Mutating a helical minibinder against a 2Fe-2S ferredoxin

A proline in a loop near the C terminus is the landmark of this site on the target, a 2Fe-2S ferredoxin from Cytophagales. The surrounding surface is mostly loops too, mixing nonpolar side chains with a few charges.

Target sequence: MPKITIKNLNNQEVDLYDPNKSVLQHLGEAYIDWMQACGGKGRCTTCAMVVHNGTQYLNVLTAAEEKFKNLGRLNSNQRLACQCVASGDIVISTPEKYQLPHVNYSDN

Starting binder, 91 residues: SSEEDDDEEEVLEEILRFLKTLARIDFDKEEIKELIEYVKKLEERADPEFQGMLRILIRVLKAGDIEGVKRILRHFIDYLESLLAERREEQ

The predicted pose of the binder on its target:
Amino acid sequence: MPKITIKNLNNQEVDLYDPNKSVLQHLGEAYIDWMQACGGKGRCTTCAMVVHNGTQYLNVLTAAEEKFKNLGRLNSNQRLACQCVASGDIVISTPEKYQLPHVNYSDN
Amino acid sequence: SSEEDDDEEEVLEEILRFLKTLARIDFDKEEIKELIEYVKKLEERADPEFQGMLRILIRVLKAGDIEGVKRILRHFIDYLESLLAERREEQ
């Protein structure tokens, strides 16, 4: 079963059990608090994740991601968790900018 | 939309005004309980698309991290302002 590893949450693992659900949906169902000002609608960048490994398992950039990348609001090493479906193991982290104050993140 | 269509637009503008006020003022831990209750009332009236940010705000307020509250408010304000600009066809 493919897994999400969240590097800056002490390498916590989340199972990717549904190939039709987004990374953000899997995080939410595993009770991982993740910033999402627009509620996962692709209308903001706050659900961004840094992808350290497994980019080849993610769908191509969506129109929403292309838009924010063109505006300079989504970095080249980032994807929007609400826009991504993963078919294999990925390693991600919460960008510092979008870290939630009540969550205890690890250094790495 | 017009001001006579005041269901969704009015709630969105109320949320934005509240967040901007909260970002500007000094508030303390004793005020947090009242803030949470107000945000819960906003959540009840808000469209589903705004309920996620309001729930996050409630969780952050419950943790008592005033600096953290102010930090996340900027992200919510930025989103709501862009949404209002888009609805006014000025984007």
């Amino acid at each position: 079963m493919p897994k999400i590893t969240i590097k800056n949450l002490n390498n916590q693992e989340v199972d990717l059990y549904d190939p039709n659900k987004s990374v953000l949906q899997h995080l939410g169902e595993a009770y991982i608090d993740w910033m999402q000002a627009c509620g996962g609608k692709g209308r903001c960048t706050t659900c961004a994740m840094v992808v350290h490994n497994g980019t080849q398992y993610l769908n191509v950039l969506t129109a929403a991601e292309e838009k924010f990348k063109n505006l300079g609001r989504l970095n080249s090493n980032q994807r929007l968790a609400c826009q991504c479906v993963a078919s294999g193991d990925i390693v991600i982290s919460t960008p510092e900018k979008y870290q939630l104050p009540h969550v205890n993140y690890s250094d790495n | 939309s017009s001001e006579e269509d005041d269901d969704e637009e009015e709630v969105l503008e109320e949320i934005l005004r509240f967040l901007k006020t909260l970002a500007r003022i000094d508030f303390d831990k004793e005020e947090i309980k009242e803030l949470i209750e107000y945000v819960k009332k906003l959540e009840e009236r808000a469209d589903p698309e705004f309920q996620g940010m309001l729930r996050i705000l409630i969780r952050v307020l419950k943790a008592g991290d005033i600096e953290g509250v102010k930090r996340i408010l900027r992200h919510f304000i930025d989103y709501l302002e862009s949404l209002l600009a888009e609805r006014r066809e000025e984007q």

All the structures and effects described here are computed predictions, evaluated at the interface rather than measured.

The binder presents helices 3 and 4. On helix 3, Met53, Ile56, Val60 and Ala63 meet target Ala37, Met35, Pro101 and His102 respectively, and Arg59 forms a salt bridge with target Asp33. On helix 4, Ile72, Phe76 and Tyr79 cover the area around target Met35 and Ala37, while His75 hydrogen-bonds to the backbone of target Lys97. Every mutation is in the binder, and each design is built from and compared with the best so far, the working design.

1. The mutation modeled here is p.Phe76Tyr, and it appears to enhance binding. Phe76 lies against target Met35 and Ala37, whereas the tyrosine keeps only Ala37, and binder Ile56 gains contact with target Leu100. The new hydroxyl has no evident partner, so the benefit may come from a shift in packing. This becomes the working design.

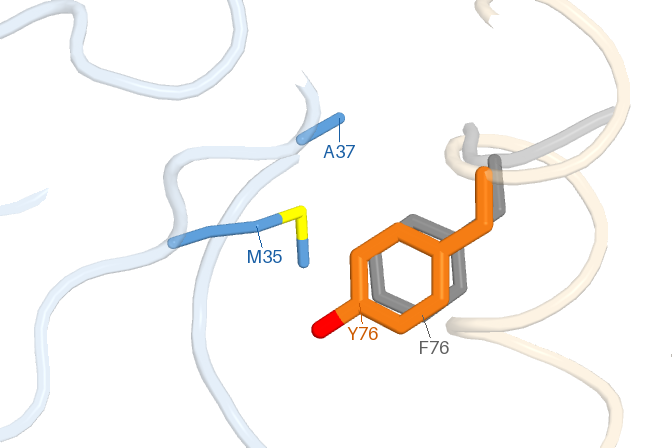
The p.Phe76Tyr site, with the old side chain gray, the new one orange, and target Met35 and Ala37 blue. The close-ups each come from a single predicted structure, whose polar contacts are dashed; the text counts only contacts that most of the models share.

2. In the p.Glu49Gln + p.Ile72Thr + p.Leu83Lys + p.Glu86Arg variant, the predicted interaction is greatly weakened, and the binder cannot be placed reliably. Glu49, on helix 3, has a salt bridge to target Arg43, touches target Lys41 and shares a backbone hydrogen bond with target Gly39. Removing acids and adding bases plausibly suits this positive patch poorly. Threonine also brings polarity where Ile72 meets target Met35 and Pro101. None is kept.

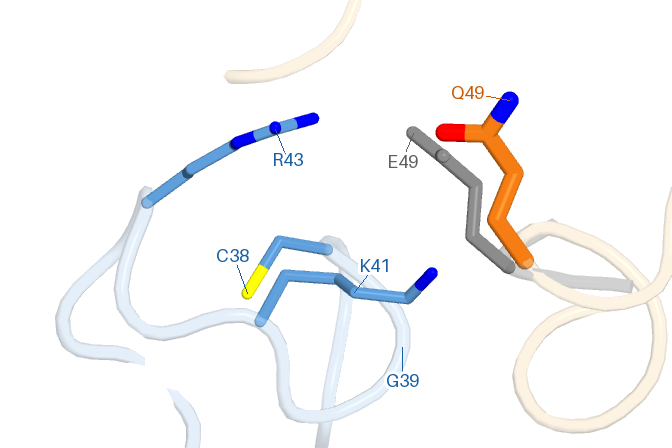
The p.Glu49Gln site with target Cys38, Gly39, Lys41 and Arg43.

3. Following p.Tyr79Trp, the complex shows severely impaired predicted binding. Tyr79 rests against target Ala37, Cys38 and Arg43, and with tryptophan no dependable arrangement emerges. The larger indole probably does not fit against this loop, so tyrosine stays.

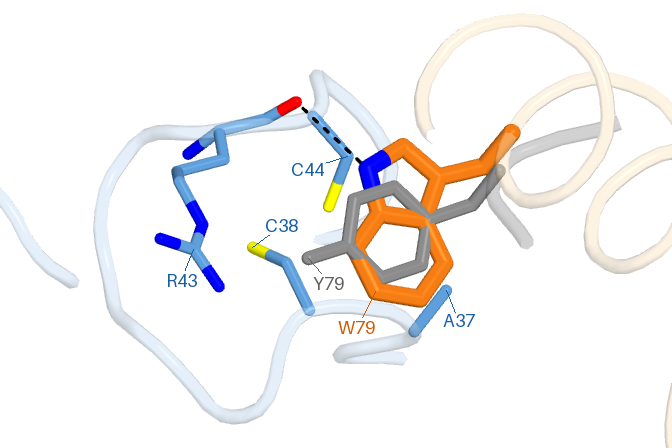
The p.Tyr79Trp site with target Ala37, Cys38, Arg43 and Cys44.

4. This design models p.Glu49Ile + p.Met53Leu + p.Arg71Ile + p.Tyr79Ile, and it appears to impair binding badly. It removes the charge paired with target Arg43 and reshapes two side chains that cover target Ala37, while Arg71 only grazes target Pro101 to begin with. The new complex is too uncertain to show which change matters, and the set is dropped.

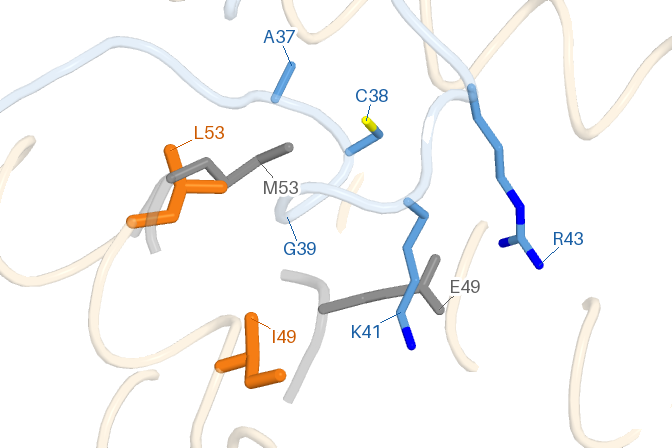
The p.Glu49Ile + p.Met53Leu sites, overlaid on the working design's pose, with target Ala37, Lys41 and Arg43.

5. In the p.Glu49Ala + p.Gly68Gln + p.Tyr76Leu + p.Glu86His variant, the computed interaction is much weaker, with no trustworthy binding geometry. Alanine cannot pair with target Arg43, leucine replaces the ring over target Ala37, and glutamine adds bulk where Gly68 skims target Pro101. Any of these could contribute, and the working design stands.

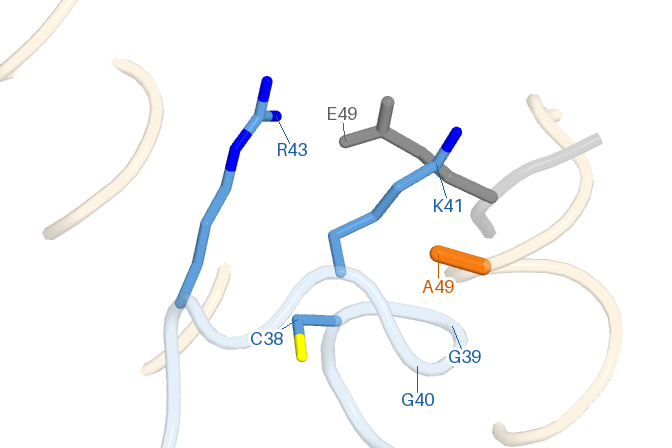
The p.Glu49Ala site, overlaid on the working design's pose, with target Gly39, Lys41 and Arg43.

6. Following p.Tyr38Arg + p.Val60Ala, the complex shows improved predicted binding. Binder position 38, on helix 2, has no consistent target contact with either residue. Val60 touches target Pro101 and His102, and alanine retains only Pro101. A smaller side chain may let the rigid proline ring settle against helix 3, though the two mutations are not tested separately. Both carry forward.

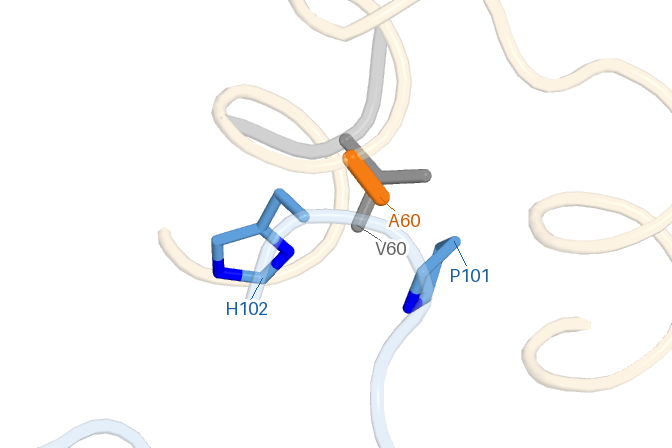
The p.Val60Ala site with target Pro101 and His102.

7. Modeled next is p.Glu31Asp, which appears to leave binding essentially unaffected. This helix 2 position keeps its charge and makes no lasting contact with the target before or after. The working design retains Glu31.

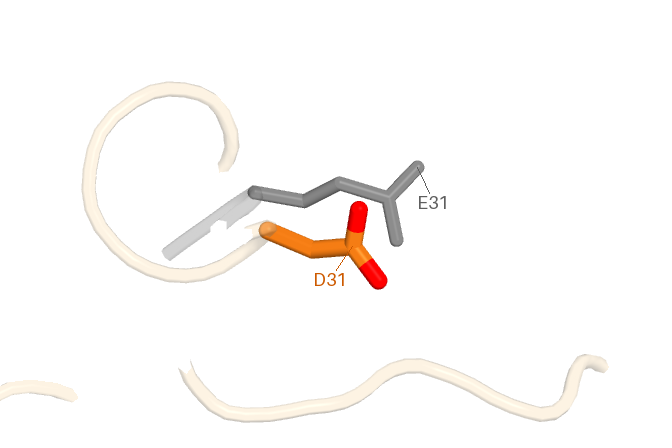
The p.Glu31Asp site, with no target residue near enough to draw.

8. In the p.Val69Pro + p.Tyr76Phe variant, the predicted interaction is sharply weakened. Position 69 still brushes target Pro101, and position 76 still meets target Ala37. Elsewhere, binder His75 loses its hydrogen bond to target Lys97, while binder Met53 picks up target Met35 and Gln36, and binder Ile56 reaches target Asp33. Proline, with its constrained backbone, may disturb helix 4, and reversing the earlier tyrosine gain probably adds to the cost. Neither is kept.

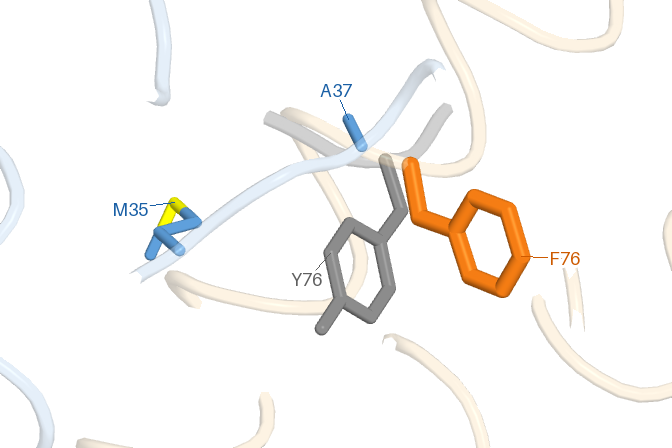
The p.Tyr76Phe site with target Met35 and Ala37.

9. Here the model carries p.Glu49Ala + p.Ile56Gln + p.Ala60Asp + p.Val69Ile, and binding appears heavily impaired, without a well-defined complex. Ile56 and Ala60 make nonpolar contacts with target Leu100 and Pro101 respectively. Burying an amide and a carboxylate there would strip them of water with little in return, a likely but unisolated cause. The set is discarded.

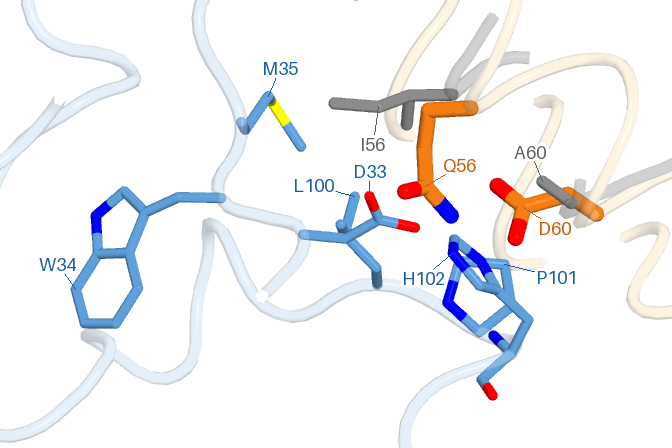
The p.Ile56Gln + p.Ala60Asp sites, overlaid on the working design's pose, with target Met35, Leu100, Pro101 and His102.

10. Following p.Ala60Leu + p.Asp65Gly, predicted binding is far poorer, and the binder's position becomes uncertain. Both Ala60 and the loop residue Asp65 sit against target Pro101. Leucine may crowd that ring, while glycine removes a contacting side chain and could loosen the binder's loop. The working design is unchanged.

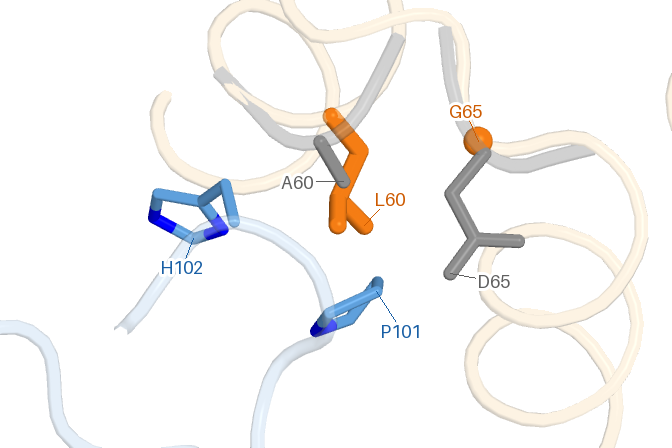
The p.Ala60Leu + p.Asp65Gly sites with target Pro101 and His102.

11. In the p.Ile56Val + p.Tyr79His variant, the modeled interaction is greatly weakened, leaving no reliable contacts to inspect. Valine may fall short of target Leu100, and the smaller, more polar histidine may cover target Ala37, Cys38 and Arg43 less well than tyrosine. Neither carries forward.

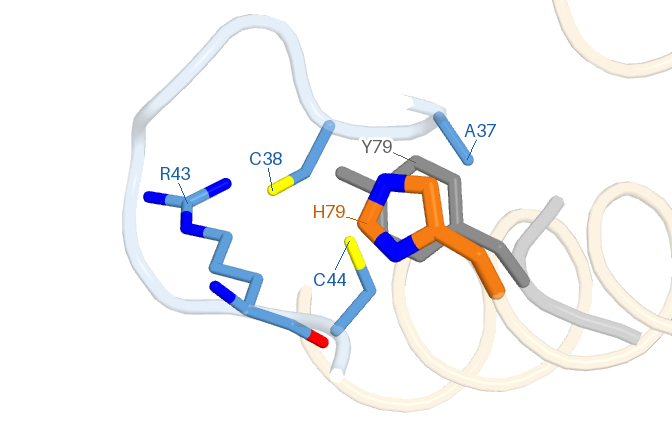
The p.Tyr79His site with target Ala37, Cys38, Arg43 and Cys44.

12. The combination modeled is p.Met53Val + p.Arg59Glu + p.Tyr76Lys + p.Tyr79Phe, and it appears to impair binding severely. Arg59 pairs with target Asp33 and leans on target His102, so glutamate would turn an attraction into a repulsion. The other three mutations all alter side chains around target Ala37. No credible complex is available to separate these effects, and all are dropped.

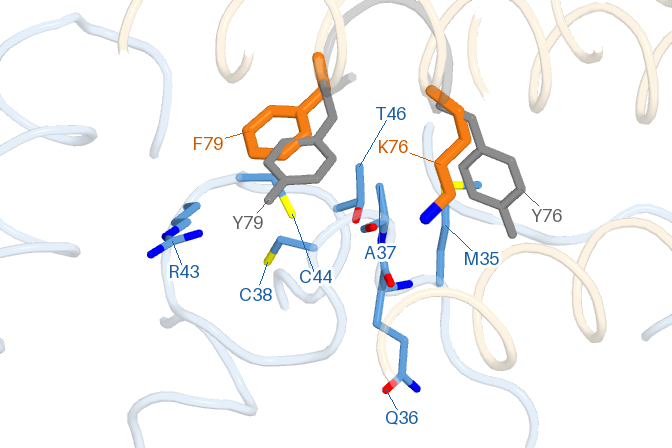
The p.Tyr76Lys + p.Tyr79Phe sites, overlaid on the working design's pose, with target Met35, Ala37, Cys38 and Arg43.

13. Following p.Glu49Val, the complex shows about the same predicted binding. In this comparison Glu49 only skirts target Cys38, Gly39, Lys41 and Arg43, whereas valine nestles against Gly39 and Lys41. Packing may offset the lost charge, which cautions against blaming position 49 alone for the earlier losses. Glu49 stays in the working design.

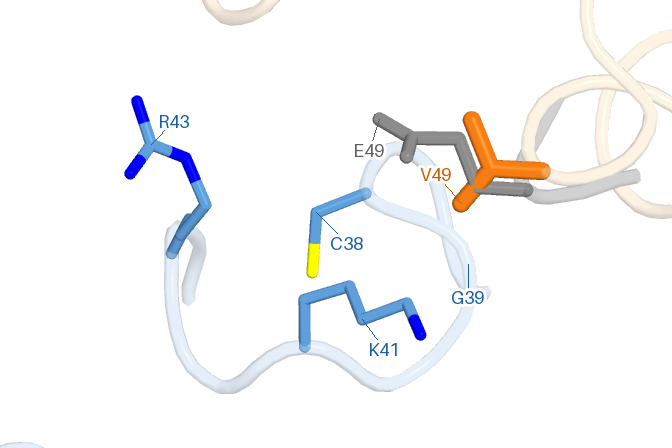
The p.Glu49Val site with target Cys38, Gly39, Lys41 and Arg43.

14. In the p.Ala63Ser variant, the predicted interaction is strengthened. Both side chains contact target His102 from the end of helix 3. A small hydroxyl may suit the polar imidazole, but no new hydrogen bond appears, so the contacts do not explain the gain. Ser63 joins the working design.

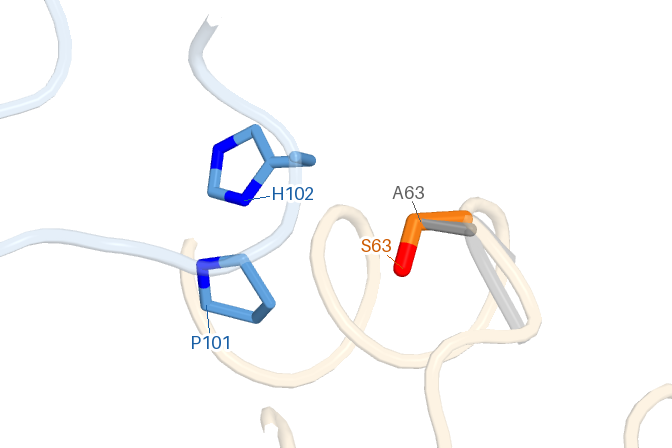
The p.Ala63Ser site with target Pro101 and His102.

15. Following p.Ala60Phe, computed binding is much worse, and the binder finds no convincing placement. A benzyl group now replaces the methyl that meets target Pro101. This single mutation suggests limited room, consistent with the designs carrying valine, leucine or aspartate here. Ala60 stays.

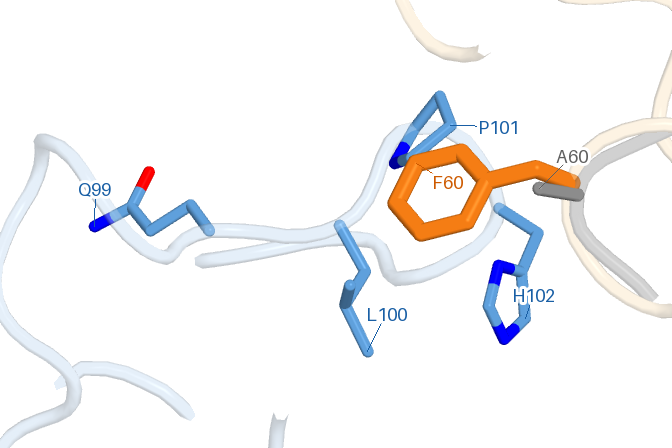
The p.Ala60Phe site, overlaid on the working design's pose, with target Gln99, Leu100, Pro101 and His102.

16. This design models p.Glu34Ala + p.Glu49Asp + p.Ile72Val + p.Leu83Arg, and it appears to enhance binding. Glu49 pairs with target Arg43 in the working design, while the shorter aspartate forms salt bridges with both target Lys41 and Arg43. Position 72 trades target Met35 for Pro101. Unlike leucine, Arg83 on helix 4 lies against target Arg43, despite their like charges, and binder position 34 stays out of steady contact. The extra charge pairing is a plausible contributor, but no mutation is isolated. All four are kept.

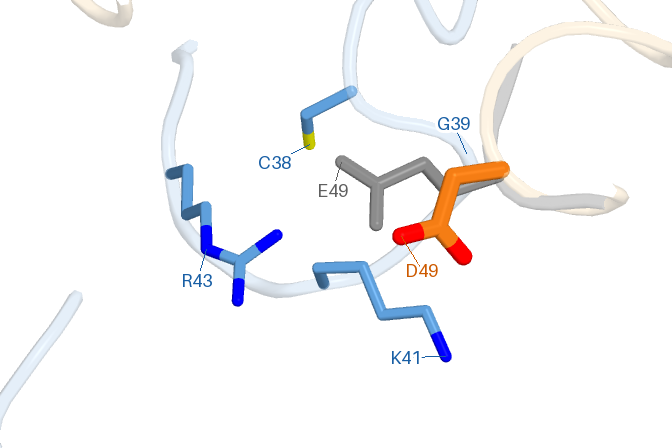
The p.Glu49Asp site with target Cys38, Gly39, Lys41 and Arg43.

Design 16 is the best overall, with far better predicted binding than the start. It carries p.Glu34Ala + p.Tyr38Arg + p.Glu49Asp + p.Val60Ala + p.Ala63Ser + p.Ile72Val + p.Phe76Tyr + p.Leu83Arg.

Final sequence: SSEEDDDEEEVLEEILRFLKTLARIDFDKEEIKALIERVKKLEERADPDFQGMLRILIRALKSGDIEGVKRVLRHYIDYLESRLAERREEQ

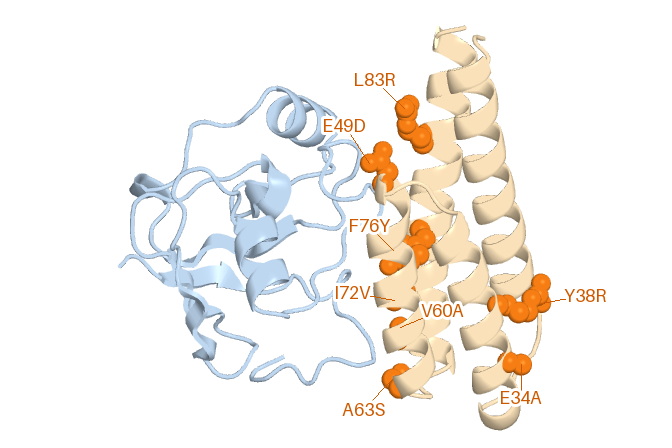
The whole final complex, with the target pale blue, the binder pale orange and side chains that differ from the start as orange spheres.

Against the target loop around Met35 and Ala37, the predictions favor tyrosines at binder positions 76 and 79, alongside Met53. Facing target Leu100, Pro101 and His102, they favor nonpolar Ile56 and the small side chains Ala60 and Ser63, with Asp65 and Val72 also meeting the proline. The best model keeps binder Arg59 paired with target Asp33 and binder His75 bonded to the backbone of target Lys97, although neither is mutated alone. Aspartate at binder position 49 complements target Lys41 and Arg43, but valine is tolerated in place of glutamate.

The clearest things to avoid in the binder are a bulky residue at position 60 and tryptophan at 79. Combined mutations also argue, less directly, against proline in helix 4, polar replacements at 56 and 60, smaller residues at 79 and charge reversal at 59.